Editing a two-helix minibinder against Deinococcus TerB

The surface the binder covered was mostly helical, comprising the target's N-terminal helix, neighbouring helices and loops, and a stretch near its C-terminus. It mixed nonpolar side chains with charged ones. The target was a putative tellurium resistance protein, TerB, from Deinococcus, and the binder had 68 residues.

Target sequence: MGFFNKLRQLAEDGTKMAQDGYARFNNAAFADATMAACALIGAADGQIDSQERSRTAQFITSSDKLRTFDVSKLREKYERYCDVISRDFDFGKIELMQVIGKVRKPEEARAVVQLAVVIANADGDFDAREQAVMREVIHALGLSPAEFGL

Starting binder: MSPKARKLIRKIAEKAEKVEELAPELKKAIKRGDKKEIPELLSQIQIYLMIINVLFEKLDKALEEEAQ

Modelled complex:
């Protein structure tokens, strides 16, 4: 009873703190890196499932967690990166990793990982292929997977 | 309660255990003044809290559907 209410309040407060922090990183490189990472996680098996793509796009536009951003522009970026992957997975992956690598500040890079995890998989359960993509994204950001328990 | 709602409660509890594991590590890092480890631990805790928040939203929806 009291535990669940305290946990809910902590989760709400922690989410609000994250949202306030992301306002400082509201720049094109951060937005592009986050959306590219979401597309790559969604393509962990080598292709993008259209239903998963649609659910993610809807989450981007309807999520309270992204209200400090221009969510229509975020959705547009996500859809474009999904198209890049769908045209040619191998070249698309290289291009998106280069986009991700433009984020250089560690605090921004950690926020990219944080948002991409939440946006791409709201259940927080990643299979082995998604975890492998996450490790690649983390390396492209100049971070170590170990710091995320990967 | 439905199987869907029970599964969501288990997932919330599972993620809460991860936060509980990280909290003492953060406390130790603060005591040491470990400027590298502190932001890494905060980032991990933040991820789990955001996931828990989403899971609570899903639980609320599942419980509303059961009431119909």
């Amino acid at each position: 009873m009291g535990f669940f209410n305290k946990l809910r309040q902590l989760a709400e407060d922690g989410t609000k703190m994250a949202q306030d922090g992301y306002a400082r990183f509201n720049n094109a490189a951060f937005a592009d890196a986050t959306m590219a990472a979401c597309a790559l996680i969604g393509a962990a098996d080598g292709q993008i499932d259209s239903q998963e793509r649609s659910r993610t796009a809807q989450f981007i536009t309807s999520s309270d967690k992204l209200r400090t951003f221009d969510v229509s522009k975020l959705r547009e970026k996500y859809e474009r990166y999904c198209d890049v992957i769908s045209r040619d997975f191998d070249f698309g992956k290289i291009e998106l990793m280069q986009v991700i690598g433009k984020v250089r500040k560690p605090e921004e890079a950690r926020a990219v990982v944080q948002l991409a995890v939440v946006i791409a998989n709201a259940d927080g359960d990643f299979d082995a292929r998604e975890q492998a993509v996450m490790r690649e994204v983390i390396h492209a950001l100049g971070l170590s997977p170990a710091e995320f328990g990967l | 309660m439905s199987p869907k709602a029970r599964k969501l409660i288990r997932k919330i509890a599972e993620k809460a255990e991860k936060v509980e594991e990280l909290a003492p590590e953060l406390k130790k890092a603060i005591k040491r003044g470990d400027k590298k480890e502190i932001p890494e631990l905060l980032s991990q805790i933040q991820i789990y809290l955001m996931i828990i928040n989403v899971l609570f939203e899903k639980l609320d929806k599942a419980l509303e559907e059961e009431a119909q």

Nothing here was measured: the structures were predicted, and every effect on binding was computed from them. Below, labels such as F4 always denote target residues, while numbered positions belong to the binder. Each variant was built on the running best and compared with it.

The first variant combined E to K at position 20, N to R at position 53 and F to I at position 56. The glutamate had grazed F3, the asparagine had rested on A11, and the phenylalanine had covered F4, L7 and R8. The modelled interface deteriorated sharply. The lysine made no steady contact, and the arginine paired with E12 and D64 but lay near the positive K65. The isoleucine lost L7, a loss of packing that may have outweighed the new salt bridges.

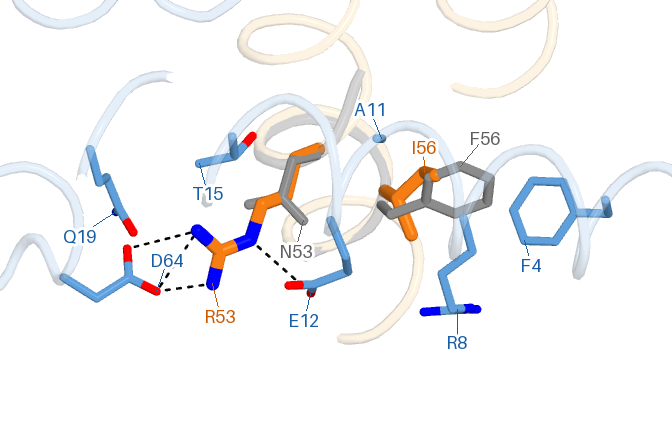
N to R at position 53 and F to I at position 56 near F4, R8, E12 and D64, with old side chains gray, new ones orange and target residues blue. Here and below, any dashes link polar atoms that lie close in one sampled model; the text follows the consensus of the predictions, so the two can differ.

Next came K to R at position 58, which had barely reached A122, and D to E at position 60, which had formed a salt bridge with R8. The modelled interface deteriorated. Both contacts persisted, leaving the decline unexplained.

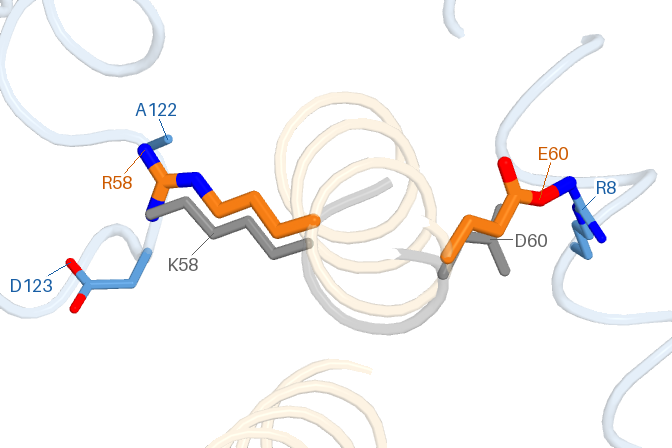
K to R at position 58 and D to E at position 60, with R8, A122 and D123.

The third variant made I to T at position 12, E to R at position 40 and I to Q at position 52. The first isoleucine had touched F4, the glutamate E147, and the second isoleucine L7 and A11. Deterioration was severe, and the model could no longer place the binder reliably. With no contacts to inspect, one guess is that two polar replacements weakened the grip on the target's nonpolar N-terminal face.

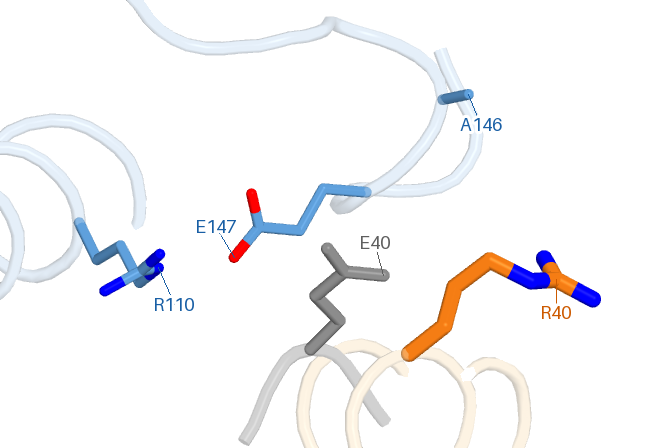
E to R at position 40, with R110, A146 and E147.

The fourth joined S to N at position 43, Q to L at position 46 and E to D at position 57. The serine had touched R110, the glutamine had lain on A18 and hydrogen-bonded to the G14 backbone, and the glutamate had paired with K65. The modelled interface improved, making this the running best. The asparagine hydrogen-bonded to Q114 and the E147 backbone and met F148. The leucine covered G14 and A18, whose small size plausibly leaves room for a nonpolar neighbour. The aspartate kept K65, despite lying near D64. No edit could be credited alone.

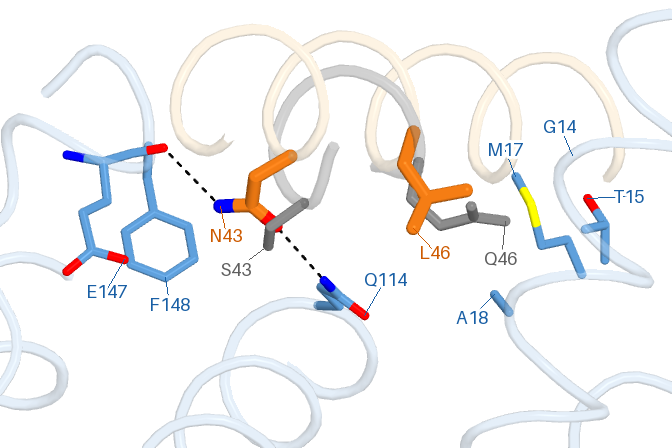
Q to L at position 46 and S to N at position 43, with G14, A18, Q114, E147 and F148.

E to D at position 40 and I to V at position 52 shortened side chains that had touched E147 and the L7 and A11 pair, respectively. The modelled interface held level, so the running best stayed. Both kept their partners, suggesting that a smaller nonpolar residue sufficed at position 52.

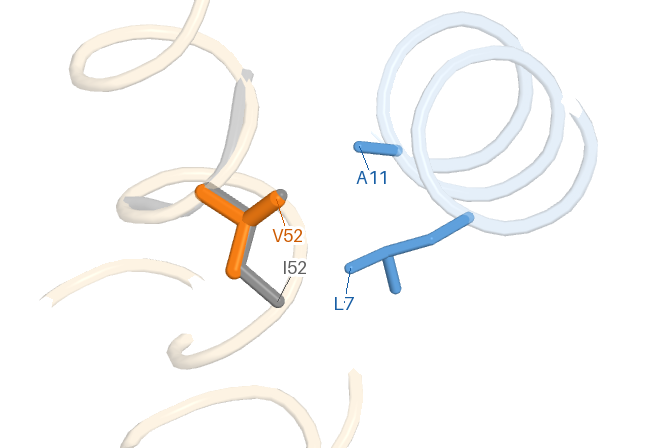
I to V at position 52, with L7 and A11.

The sixth variant paired K to D at position 15 with F to I at position 56. The lysine had touched G124 and formed a salt bridge with D125, while the ring had spanned F4, L7 and R8. A steep deterioration followed in the model. The aspartate found no steady partner, perhaps repelled by the target's acidic loop, and the isoleucine again missed L7. Either loss could have been responsible.

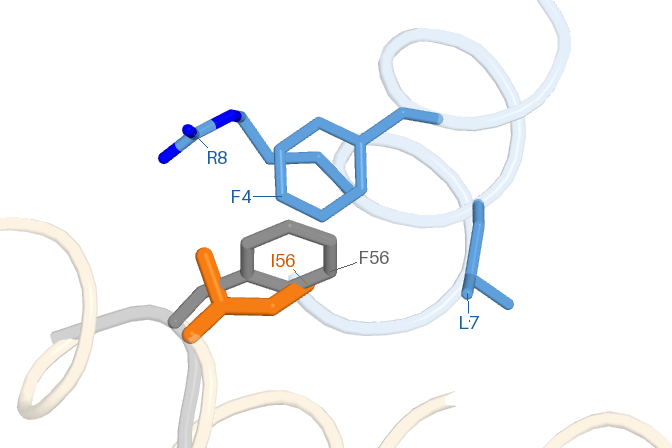
F to I at position 56, with F4, L7 and R8.

Another variant made V to A at position 54, which had nestled against F59, K65 and A122, and F to R at position 56, the ring on F4, L7 and R8. The modelled interface deteriorated greatly, leaving no dependable binding arrangement. Losing nonpolar bulk at both sites, and introducing a positive charge near R8, were plausible causes.

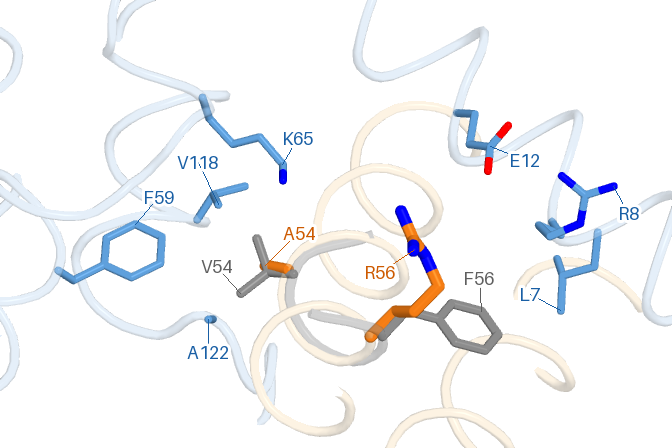
F to R at position 56 and V to A at position 54, with L7, R8, F59, K65 and A122.

A to Y at position 16 and E to L at position 40 replaced residues touching L7 and E147, respectively. This variant's modelled interface deteriorated. The tyrosine reached F3 as well as L7, and the leucine stayed on E147. The contacts offered no explanation, although a large ring may have crowded the space between the helices.

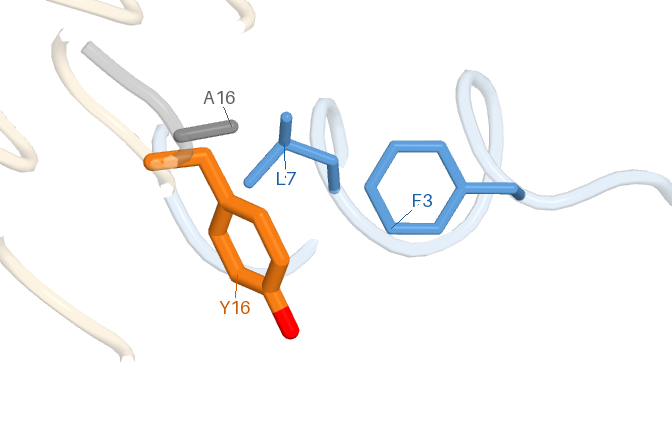
A to Y at position 16, with F3 and L7.

The ninth variant took F to A at position 56, from its seat on F4, L7 and R8, and D to Q at position 60, the salt-bridge partner of R8. Deterioration was clear in the model. The alanine touched only R8, which the glutamine scarcely reached, and position 15 lost its bridge to D125. Position 57 now paired with R8, apparently too little to offset the lost packing and charge pairs.

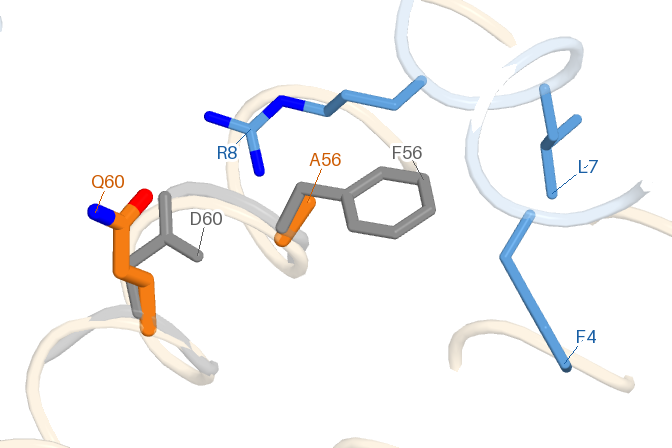
F to A at position 56 and D to Q at position 60, with F4, L7 and R8.

Then came E to N at position 40, beside E147, and N to D at position 53, which had touched A11 and T15 and hydrogen-bonded to K65. The modelled interface improved, and both edits entered the running best. The asparagine stayed on E147. The aspartate formed a salt bridge with K65 and a hydrogen bond with T15, though it sat near the negative E12. Better charge matching may have helped, but that mixed environment made the explanation tentative.

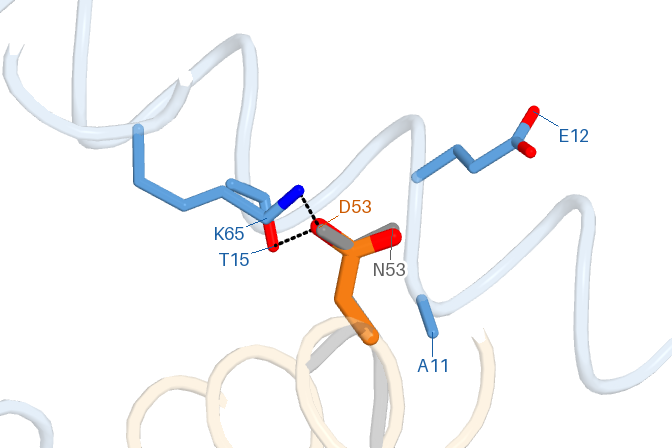
N to D at position 53, with A11, E12, T15 and K65.

The eleventh variant made A to L at position 13, previously without steady contact, and N to L at position 43, which had touched F148 and hydrogen-bonded to Q114 and the E147 backbone. An improvement in the modelled interface made it the running best. The first leucine reached F4, and the second lay against R110, Q114 and F148, while position 44 bonded to the E147 backbone. Added nonpolar contact at either site probably compensated for the asparagine's hydrogen bonds.

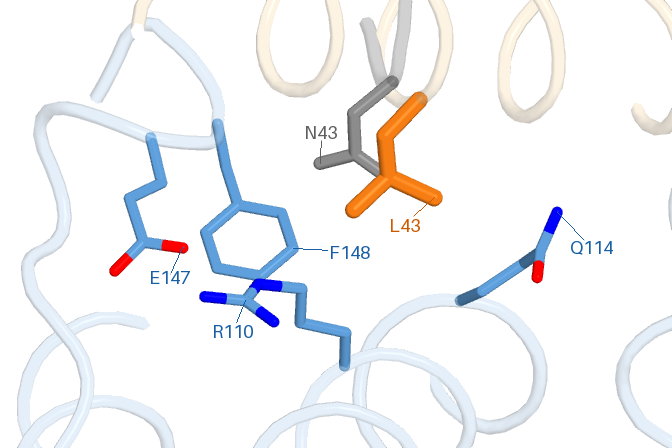
N to L at position 43, with R110, Q114, E147 and F148.

L to I at position 49, on L10, A11 and G14, was then combined with K to R at position 58, at the edge of A122. The modelled interface deteriorated badly. The isoleucine kept all three partners and the arginine gained a hydrogen bond to the A122 backbone, so the contacts did not account for it. Isoleucine branches closer to the backbone and may have fitted less well, but the arginine had also appeared in an earlier decline.

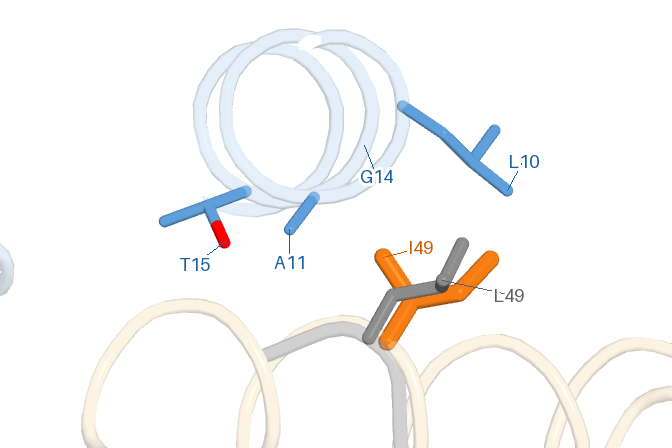
L to I at position 49, with L10, A11, G14 and T15.

The thirteenth variant made N to A at position 40, D to N at position 53 and E to A at position 65. The first had touched E147, the second A11, T15 and K65, and the third nothing steadily. The modelled interface was essentially unchanged, and the edits were not kept. The alanine at position 40 still met E147, and the asparagine hydrogen-bonded to K65, suggesting that the salt bridge was dispensable.

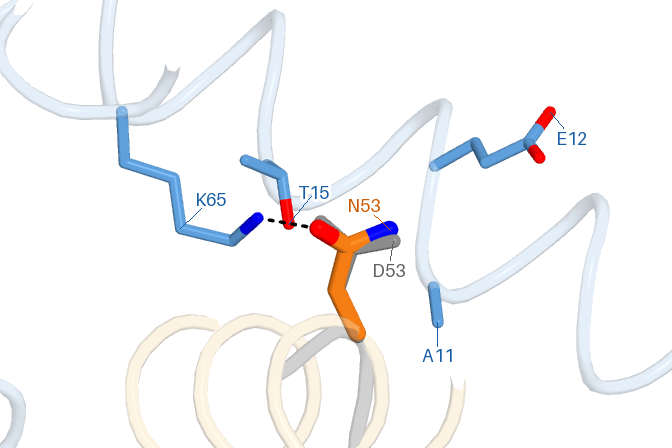
D to N at position 53, with A11, E12, T15 and K65.

N to E at position 40, next to E147, and D to N at position 53, the partner of T15 and K65, restored two starting residues. No real change appeared in the modelled interface, and the running best stood. The glutamate lay near the like-charged E147, and the asparagine again bonded to K65. Since this undid the tenth variant's edits at no evident cost, their benefit seemed modest or dependent on context.

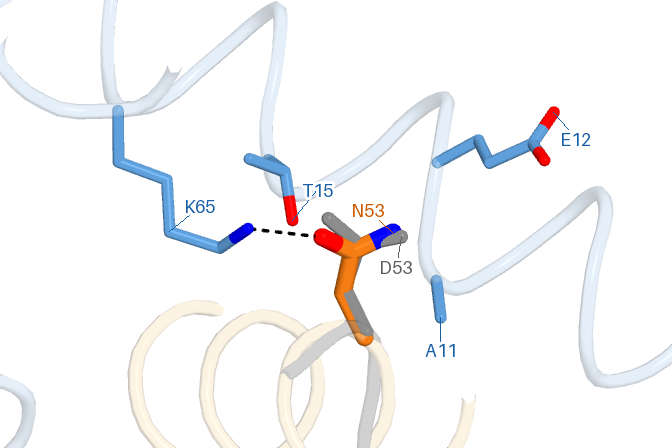
D to N at position 53, shown beside A11, E12, T15 and K65.

The fifteenth variant made L to F at position 13, on F4, and M to S at position 50, which had reached T15, A18, Y22, Q114 and V118. Here the modelled interface deteriorated. The phenylalanine added F3, but the serine only brushed G14, T15, A18 and V118. Leaving the methionine's pocket largely empty was the likelier cause.

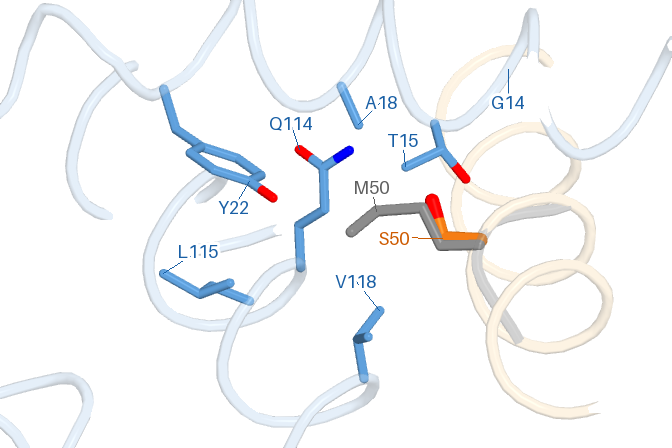
M to S at position 50, with T15, A18, Y22, Q114 and V118.

Another variant combined A to S at position 16, L to I at position 43 and F to Y at position 56. These had touched, in turn, L7; R110, Q114 and F148; and F4, L7 and R8. The modelled interface stayed about level, and the running best was retained. All those contacts survived, and the tyrosine added a hydrogen bond to the F4 backbone. Similar size and a preserved ring probably explained the tolerance.

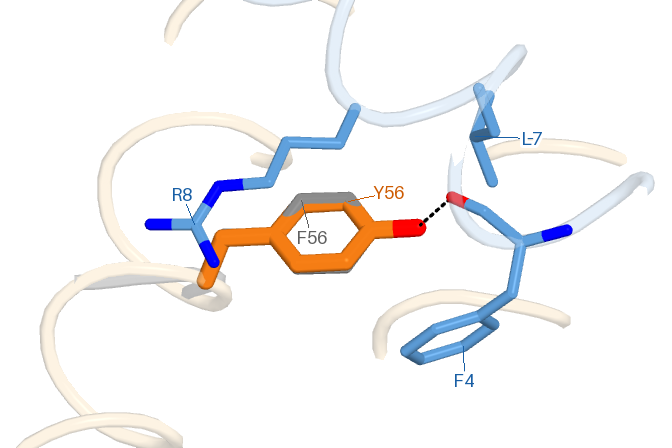
F to Y at position 56, with F4, L7 and R8.

The eleventh variant was the overall best, with a confidently predicted interface much improved over the start. It carried leucines at positions 13, 43 and 46, asparagine at position 40, and aspartates at positions 53 and 57.

Final binder: MSPKARKLIRKILEKAEKVEELAPELKKAIKRGDKKEIPNLLLQILIYLMIIDVLFDKLDKALEEEAQ

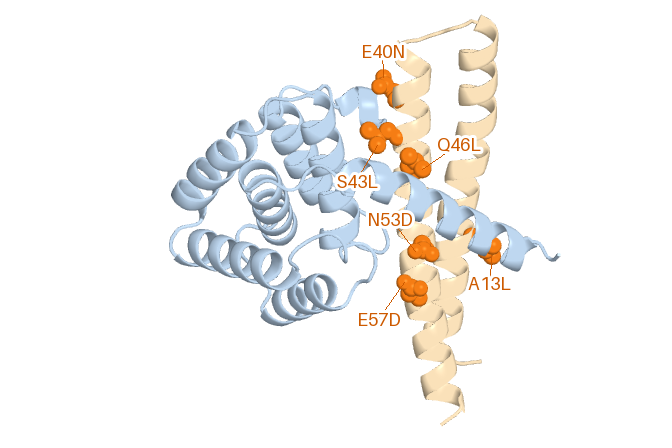
The whole final complex, with the target pale blue, the binder pale orange and side chains that differ from the start as orange spheres.

The predictions favored a mainly nonpolar face on the binder's second helix: an aromatic ring at position 56, methionine at 50, leucine at 46 and 49, leucine or isoleucine at 43, isoleucine or valine at 52, and valine at 54. On the first helix they favored leucine at position 13 and a small residue at 16. Around this face, they favored lysine at position 15 for D125, aspartate at 57 for K65 and at 60 for R8, and aspartate or asparagine at 53, while position 40 accepted several residues. Most of these preferences rested on combined edits. With that caveat, the predictions argued against losing the ring at position 56, putting small or polar residues into the nonpolar face, reversing the charge at 15, and using isoleucine at 49 or arginine at 58.